Nanobody substitutions against a Streptococcus suis DUF4325 protein

The target was a DUF4325 domain-containing protein from Streptococcus suis, and the sequence used may represent one domain of it.

Target sequence: MITIRLNFKKSLIAISGREFGKDVYRNQIRNYLVGNEPVSLEFPDNIEAVASSFPQGLFSEELEKIGYEGVRKKYSVHSNVDGFVENFWESFE

Starting nanobody (VHH) sequence: QVQLVESGGGLVQAGGSLRLSCAASGAGFRDSAITWFRQAPGKEREFVAAVLPDGSFTTYLPSVKGRFTISRDNAKNTVYLQMSSLKPEDTAVYYCGGLGELISPDPDDISYWGQGTQVTVSS

Modelled complex:
């Protein structure tokens, strides 16, 4: 399993946006992928919410390769913020 | 780029209410998170409240939580700050600003600002 600790500017408290999501995938995830190995994404505590198209942008390339079900099986999301993980996957849908 | 214009400021007695508007023009409003700041005389700009583009997340300065409500009407390209139970310490010029689709409470992160609207709360 690959663990990726996502990095965001410490002053940020909420993020959204399809293009921003694509940039995070390209810059922080894509080069660390190993075949079909499961991936754990860890969000820092300063990010209290994601919304709208951020998860859709984040997974846009993976959706084309392995589909929605494949992304849900390959990726897990972790945060110390209450309700974050549930909210993340709801925004993805 | 989004251009922002605040309105709705004025003089109000303590305990009163006021609704500020942040009207946007230009492309990209519906993709913009909007943040309200305020600046009292001799002080730095202070984060007040923010809302994500889809309205799904709002956050507030602790001292205004429960008294102020931020909302947005994307059909009218406007973000509102409903201010209730106003106190003399709420006296400031209120600004709306943005950092694209992101929220930051740090005024140095903000890419574009409105001109401000004065709120004066008399005791």
């Amino acid at each position: 399993m690959i663990t990726i600790r996502l990095n965001f500017k410490k002053s940020l408290i909420a993020i959204s946006g399809r293009e921003f999501g694509k940039d995070v995938y390209r810059n922080q995830i894509r080069n660390y992928l190993v075949g079909n190995e499961p991936v754990s994404l860890e969000f820092p505590d300063n990010i209290e919410a994601v919304a709208s198209s951020f998860p859709q942008g984040l997974f846009s390339e993976e959706l084309e390769k392995i589909g929605y079900e494949g992304v849900r099986k390959k990726y897990s999301v972790h945060s110390n913020v209450d309700g974050f993980v549930e909210n993340f996957w709801e925004s993805f849908e | 780029q989004v251009q922002l214009v605040e309105s709705g400021g004025g003089l109000v007695q303590a305990g009163g209410s006021l609704r500020l508007s942040c009207a946007a023009s230009g492309a990209g409003f519906r993709d913009s998170a909007i943040t309200w700041f305020r600046q009292a005389p001799g002080k730095e700009r202070e984060f007040v409240a923010a809302v994500l583009p889809d309205g799904s997340f709002t956050t507030y300065l602790p001292s205004v939580k429960g008294r102020f409500t931020i909302s947005r009407d994307n059909a009218k390209n406007t973000v509102y700050l409903q201010m209730s139970s106003l106190k003399p310490e709420d006296t400031a010029v209120y600004y709306c600003g943005g950092l694209g689709e992101l929220i930051s409470p740090d005024p140095d992160d903000i890419s574009y600002w409105g001109q401000g609207t004065q709120v004066t709360v008399s005791s």

Residues are numbered sequentially along each chain, without an antibody numbering scheme. All structures and effects described here were computed predictions, and none was measured.

The site centred on a short target strand formed by I13, A14 and I15. Around it lay loop residues K9 to L12, S16 and G17, the helix residue F20, and a second loop beginning at E48. In the starting nanobody, I103 of CDR3 paired its backbone with that strand, while L52, P53 and F57 of CDR2 rested alongside. Each round modified the best design so far, called the parent sequence, and substitutions were carried forward only when they improved on it.

Round 1 combined L52Y in CDR2 with P105L in CDR3. Next to the parent sequence, L52Y/P105L was predicted to bind worse. L52 had rested on target A14, and P105 on target I13. Tyrosine added bulk and leucine removed proline's backbone constraint, but the variant could not be placed reliably on the target, and neither change could be singled out.

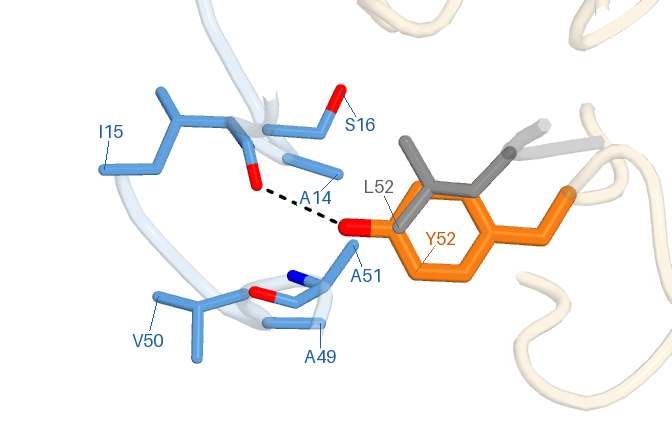
L52Y is shown near target A14, I15, S16 and A49 to A51, with the old side chain gray, the new one orange and target residues blue. The close-ups each come from a single predicted structure, whose polar contacts are dashed; the text goes by what most predictions agree on, which may be fewer bonds.

Round 2 paired L52F with S104T in CDR3. This variant was modelled as a worse binder than the parent sequence. Phenylalanine replaced the leucine against target A14 with a rigid ring, and threonine added a methyl group beside the hydroxyl that had bonded to the backbone of target S11. Either might have caused crowding, but the binding geometry was too uncertain to tell.

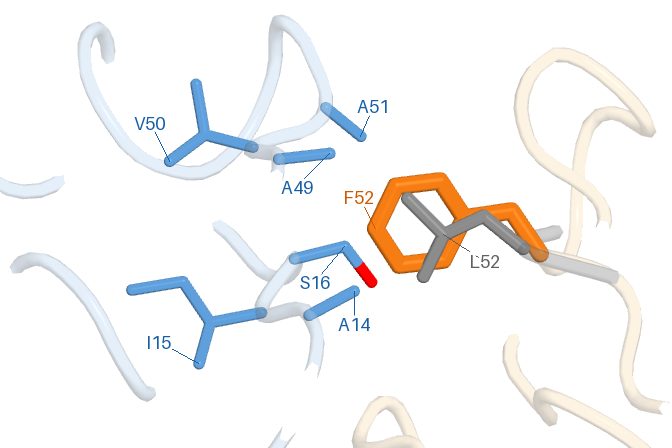
L52F is shown near target A14, I15, S16 and A49 to A51.

In round 3, L52K alone was a probable impairment, and a large one. No dependable complex emerged to show where the lysine went. Since leucine had lain against the methyl group of target A14, a plausible reading was that this nonpolar spot accommodated a charge poorly. All the replacements tried here were also longer or bulkier than leucine.

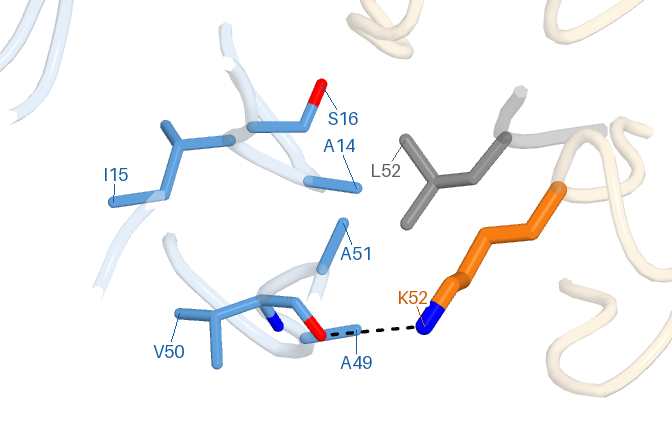
L52K is shown with target A14 to S16 and A49 to A51.

Round 4 tried S104Y, a predicted regression from the parent sequence. Serine had offered its hydroxyl to the backbone of target S11. Tyrosine carries its hydroxyl much farther out, beyond a ring, so it probably could not serve the same purpose, although its own contacts remained unresolved.

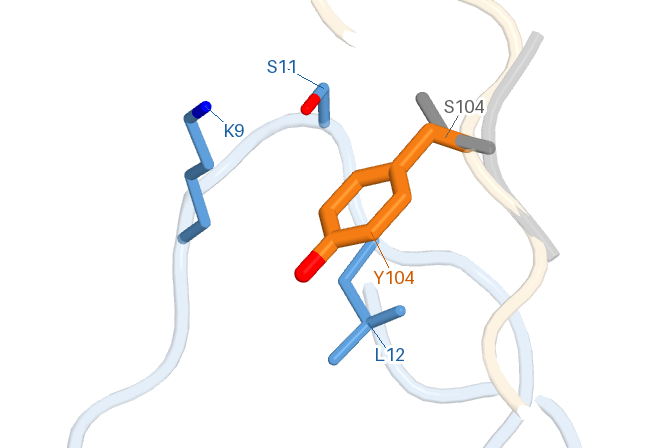
S104Y is shown beside target K9, S11 and L12.

With F57H/E101N in place in round 5, the nanobody was expected to bind as before, and the parent sequence stayed. In CDR2, F57 had touched target A14, E48 and A49, whereas histidine reached only A49. In CDR3, asparagine preserved the bonds from the E101 backbone to target S16 and added one to the S16 backbone, but lost contact with target G17. Gains and losses may have cancelled, or both may have mattered little.

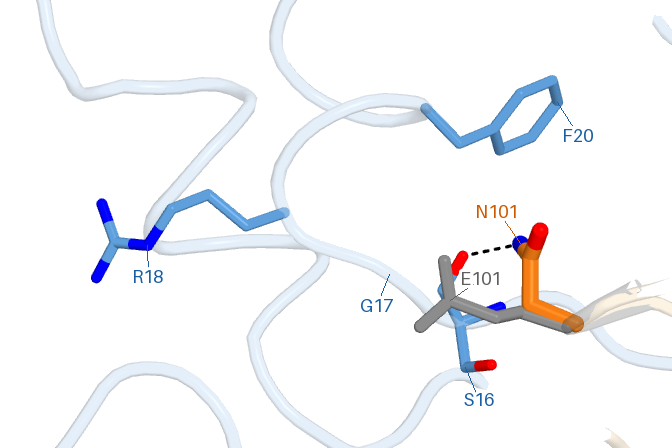
E101N is shown with target S16, G17, R18 and F20.

Round 6 tested S104A, which was predicted to bind worse than the parent sequence. Alanine lay against target L12, but the hydrogen bond to the backbone of target S11 was gone. Because this substitution removed only a hydroxyl, it suggested that being small was not enough at position 104 and that the polar contact mattered.

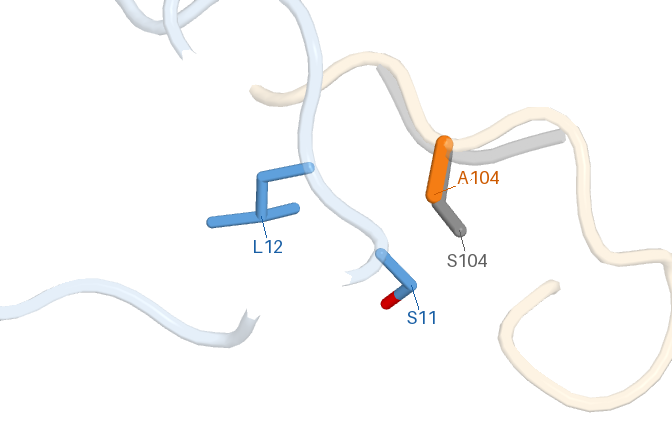
S104A is shown beside target S11 and L12.

In round 7, the CDR3 variant D106G was computed to be a worse binder than the parent sequence. D106 had only grazed target S11, and the variant had no trustworthy placement, so contacts did not explain the result. Glycine may have made the loop too flexible.

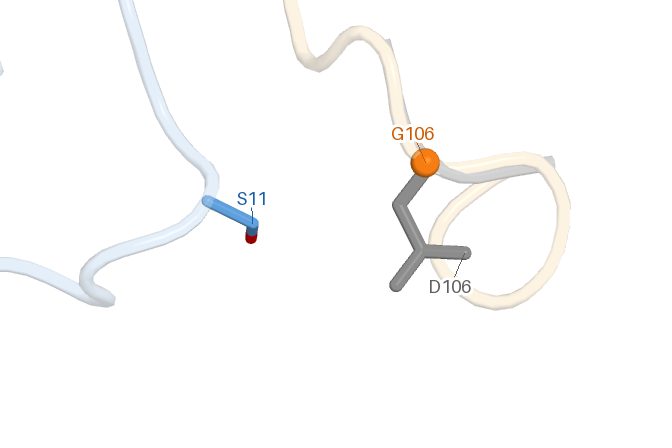
D106G is shown near target S11.

Round 8 brought E101D/L102T, a probable impairment of large size. The E101 backbone had bonded to target S16, while its CDR3 neighbour L102 had covered a hydrophobic patch of target L12, I15 and F20. Aspartate shortened the first side chain, and threonine made the second smaller, more polar and branched at the beta carbon, next to the backbone. The new arrangement was uncertain, and the two effects could not be separated.

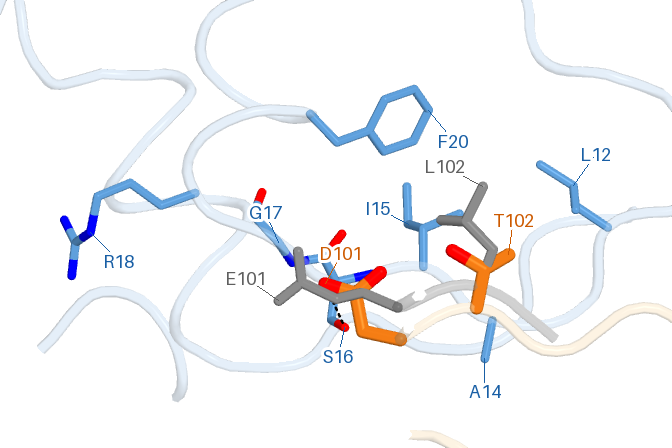
E101D/L102T is shown with target residues including L12, I15, S16, G17 and F20.

Round 9 tried L102I, a large predicted regression from the parent sequence. Leucine's fit against target L12, I15 and F20 gave way to a complex that could not be modelled with confidence. Isoleucine matches leucine in size and is similarly hydrophobic, so shape was the likely cause. Like threonine, it branches at the beta carbon, which restricts the backbone and can crowd whatever lies close to it.

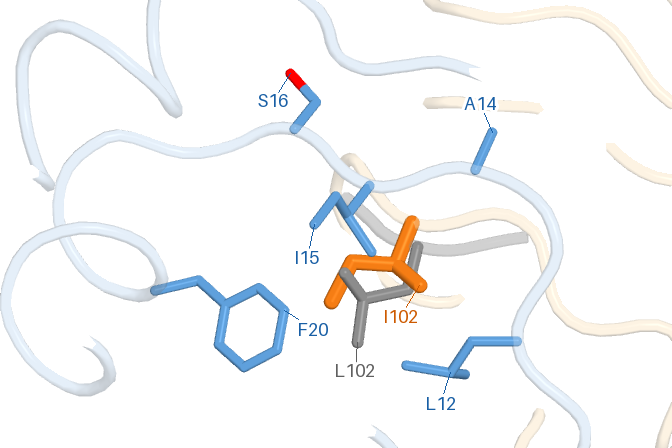
L102I is shown with target L12, A14, I15, S16 and F20.

Once F57Y/P105R was introduced in round 10, the nanobody was predicted to bind more tightly, and this variant became the parent sequence. Tyrosine kept the ring contacts with target A14, E48 and A49, reached I13, and hydrogen bonded to E48. Arginine lay on target I13 as proline had, but also formed a backbone-to-backbone bond with target S11. Proline lacks an amide hydrogen, so replacing it may have enabled that bond.

Elsewhere, binder framework residue F47 met target I13, binder S104 gained a bond to target S11, and binder D109 settled against target K9. Binder E101 lost its backbone pairing with target S16. This round alone could not divide the credit between the substitutions.

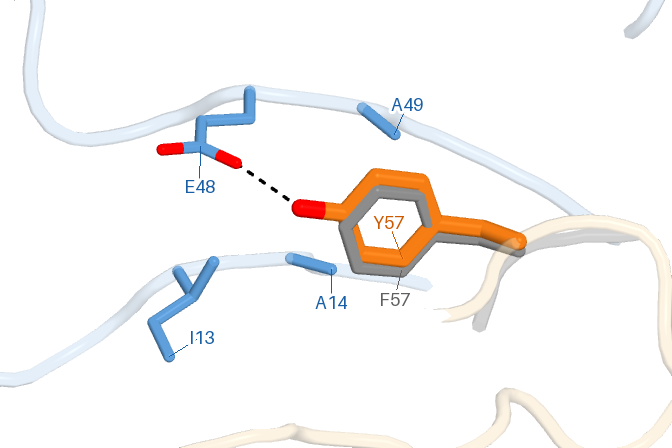
F57Y is shown with target I13, A14, E48 and A49.

Round 11 made G100R in CDR3. Next to the parent sequence, it was predicted to bind better, and it was kept. Neither glycine nor arginine touched the target consistently, so the benefit was presumably indirect, perhaps through a less flexible loop. Binder E101 regained its backbone pairing with target S16, binder L52 reached that same serine, and binder D54 hydrogen bonded to target S52, while Y57 slipped off target I13.

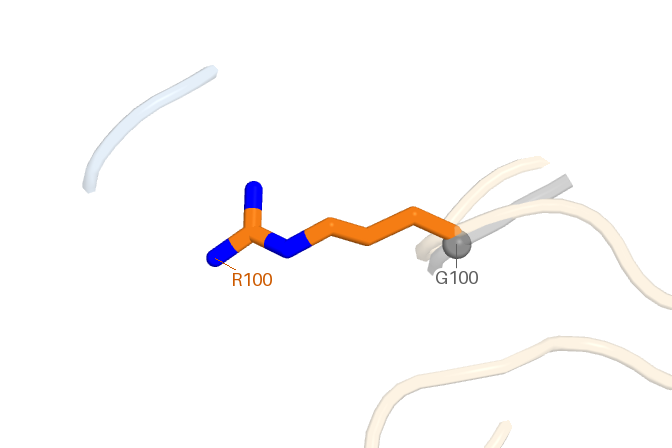
G100R is shown with no target residue close enough to be drawn.

In round 12, the reversion Y57F was modelled to be about as good a binder as the parent sequence, which retained tyrosine. Phenylalanine gave up the hydrogen bond to target E48 but still touched A14, E48 and A49, and added I13. Binder L52 lost contact with target S16. The hydroxyl thus looked dispensable, hinting that position 105 had mattered more in round 10, though the background had since changed.

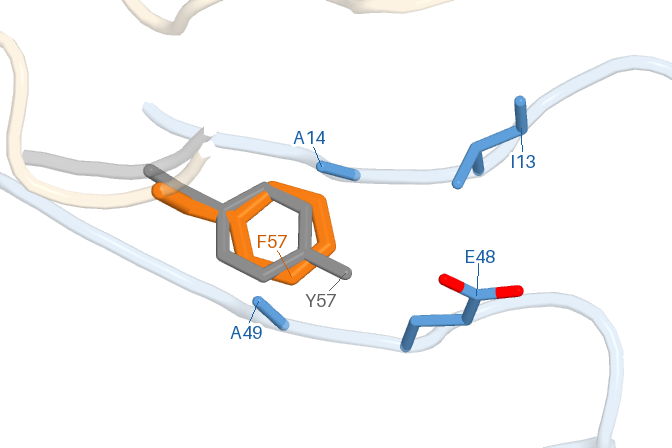
Y57F is shown with target I13, A14, E48 and A49.

In round 13, T59V in CDR2 was a probable wash and was not retained. Threonine had touched target I13 and hydrogen bonded to target E48. Valine, similar in shape but lacking the hydroxyl, kept only the I13 contact. Again a bond to E48 seemed to add little, perhaps because water could satisfy that carboxylate equally well.

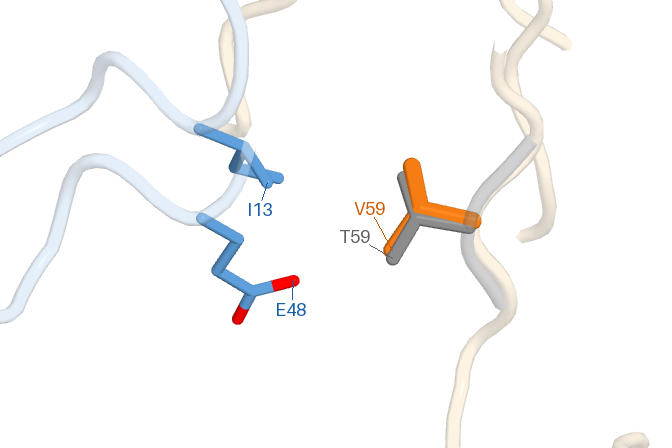
T59V is shown beside target I13 and E48.

Round 14 tried L102G, a predicted improvement that became the new parent sequence. Leucine's contacts with target L12, I15 and F20 disappeared, and the glycine backbone bonded to target S16. CDR2 also shifted, bringing binder L52 against target V50, P53 against target S16, and D54 against target A51. In exchange, binder L52 left S16, D54 lost its bond to target S52, and E101 lost a bond to S16 while keeping its backbone pairing.

Removing the side chain may have let both loops seat more favorably, outweighing the lost hydrophobic contact. This fitted the earlier results if position 102 needed room and freedom near the backbone, which glycine offers most, leucine less, and beta-branched residues least.

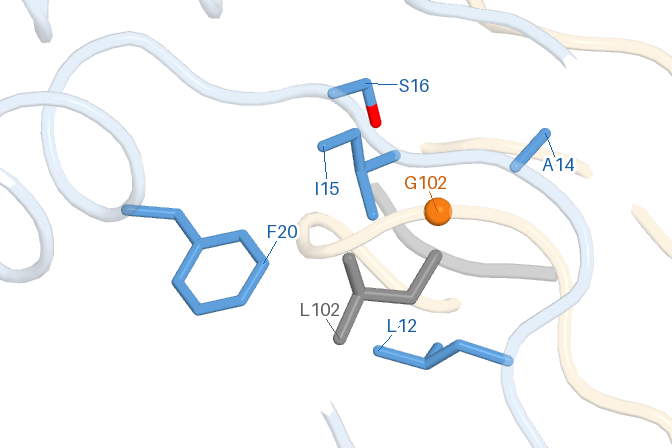
L102G is shown with target L12, A14, I15, S16 and F20.

With E101L in place in round 15, the nanobody was expected to bind as before, so glutamate stayed. Both residues paired their backbone with target S16 and leaned on target F20. The negative charge seemed unnecessary, as the methylene groups of glutamate could apparently meet the ring about as well as leucine did.

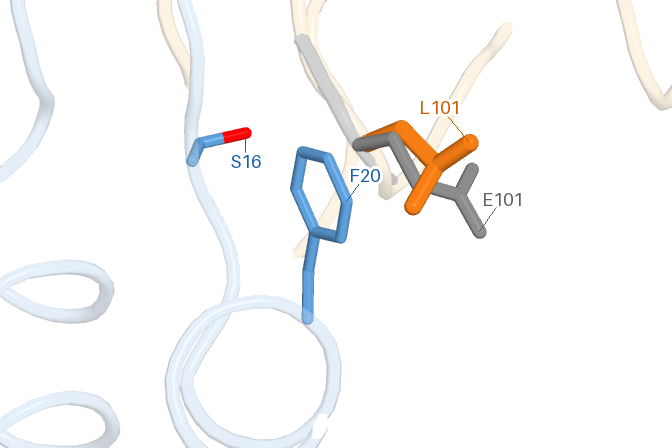
E101L is shown beside target S16 and F20.

Round 16 tested R105H. Next to the parent sequence, it was predicted to bind about equally well, and it was not carried forward. Histidine preserved arginine's backbone bond with target S11 and its contact with target I13, and also rested against S11. Neither arginine's length nor its full positive charge appeared essential.

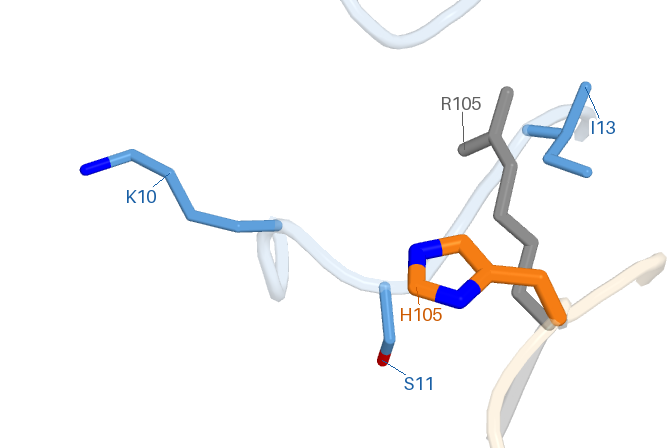
R105H is shown with target K10, S11 and I13.

In round 17, R105L was computed to be about as good a binder as the parent sequence, and arginine remained. The backbone bond with target S11 and the contact with I13 survived, although binder F47 drew away from I13. Arginine, histidine and leucine all have the amide hydrogen that proline lacks, which supported a backbone role here. Tolerance of leucine also cast suspicion on L52Y in round 1, albeit in a different background.

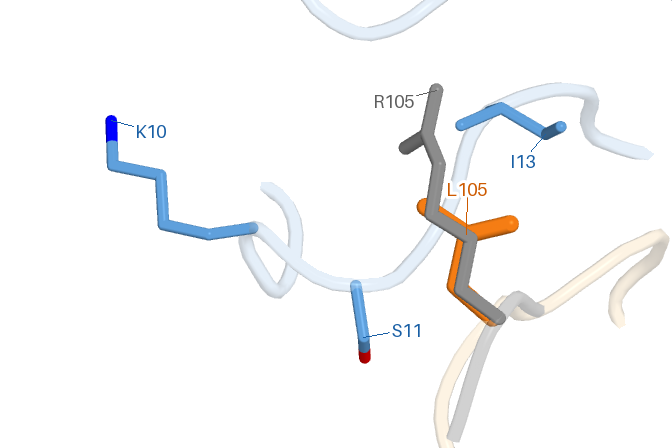
R105L is shown with target K10, S11 and I13.

Round 18 combined G102L/S104T, a probable impairment that was set aside. Leucine returned to target L12, I15 and F20, giving up glycine's bond to S16. Threonine kept a bond to target S11 and added one to its backbone. Binder L52 and E101 recovered contacts around target S16 and G17, but the CDR2 contacts gained in round 14 vanished. That reversal was consistent with leucine undoing the newer fit, although a cost from threonine could not be excluded.

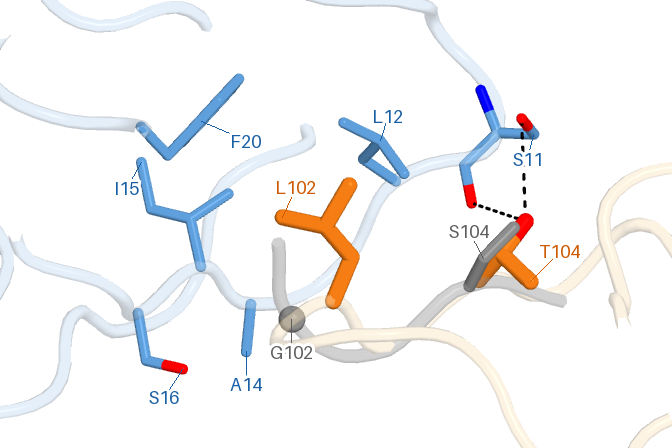
G102L/S104T is shown with target S11, L12, A14, I15, S16 and F20.

Round 19 tried G102I, a large predicted regression from the parent sequence. Isoleucine touched target L12 and F20 but lacked glycine's bond to S16. Binder L52 came off target V50 and A51, and P53 came off target S16. New bonds from binder T59 to target E48 and from the E101 backbone to S16 did not compensate. Isoleucine had now fared poorly in two backgrounds, strengthening the inference against beta branching here.

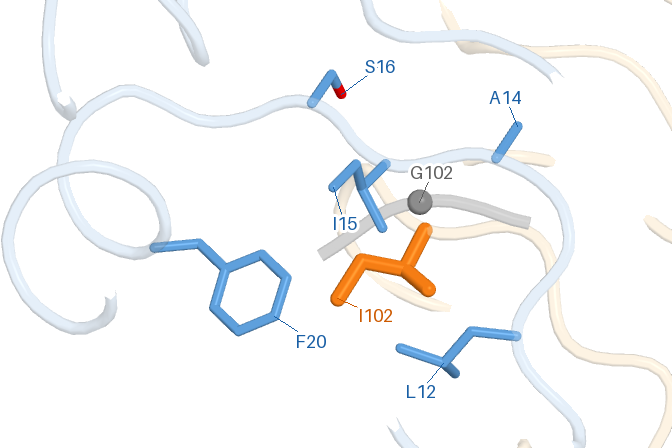
G102I is shown with target L12, A14, I15, S16 and F20.

The best design overall came from round 14 and carried F57Y/G100R/L102G/P105R. It was predicted to bind far better than the starting nanobody, with a confidently modelled interface.

Final sequence: QVQLVESGGGLVQAGGSLRLSCAASGAGFRDSAITWFRQAPGKEREFVAAVLPDGSYTTYLPSVKGRFTISRDNAKNTVYLQMSSLKPEDTAVYYCGGLREGISRDPDDISYWGQGTQVTVSS

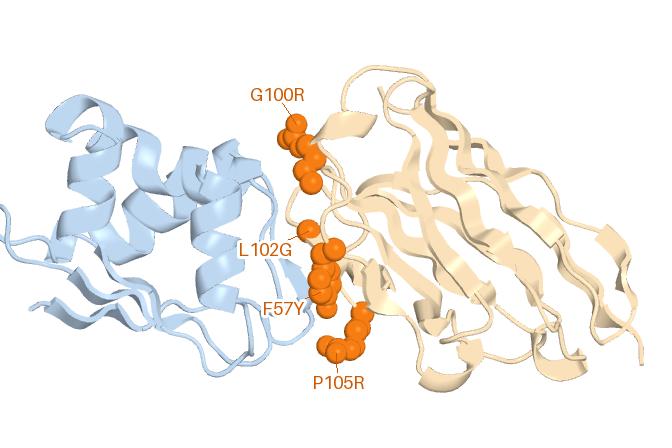
The whole final complex is shown with the target pale blue, the binder pale orange and the side chains that differ from the start as orange spheres.

Taken together, the predictions favored a binder that laid its CDR3 backbone along the target from S11 to S16. In the final design, I103 paired with and packed against target I13 and A14, the backbones of residues 100 to 102 bonded to target S16, and that of residue 105 bonded to target S11. Binder D109 added a salt bridge with target K9, though neither it nor I103 was ever varied. The preferred residues were arginine over glycine at 100, glycine at 102 and serine at 104. Position 101 accepted glutamate or leucine, and 105 accepted arginine, histidine or leucine, probably in preference to proline.

In CDR2, the predictions favored leucine at 52 against target A14, V50 and A51, an aromatic ring at 57 over target A14, E48 and A49, and threonine or valine at 59 against target I13. Hydrogen bonds to target E48 appeared optional. The choices they disfavored were lysine and possibly aromatic rings at 52, alanine or tyrosine at 104, glycine at 106, and beta-branched residues at 102, most clearly isoleucine.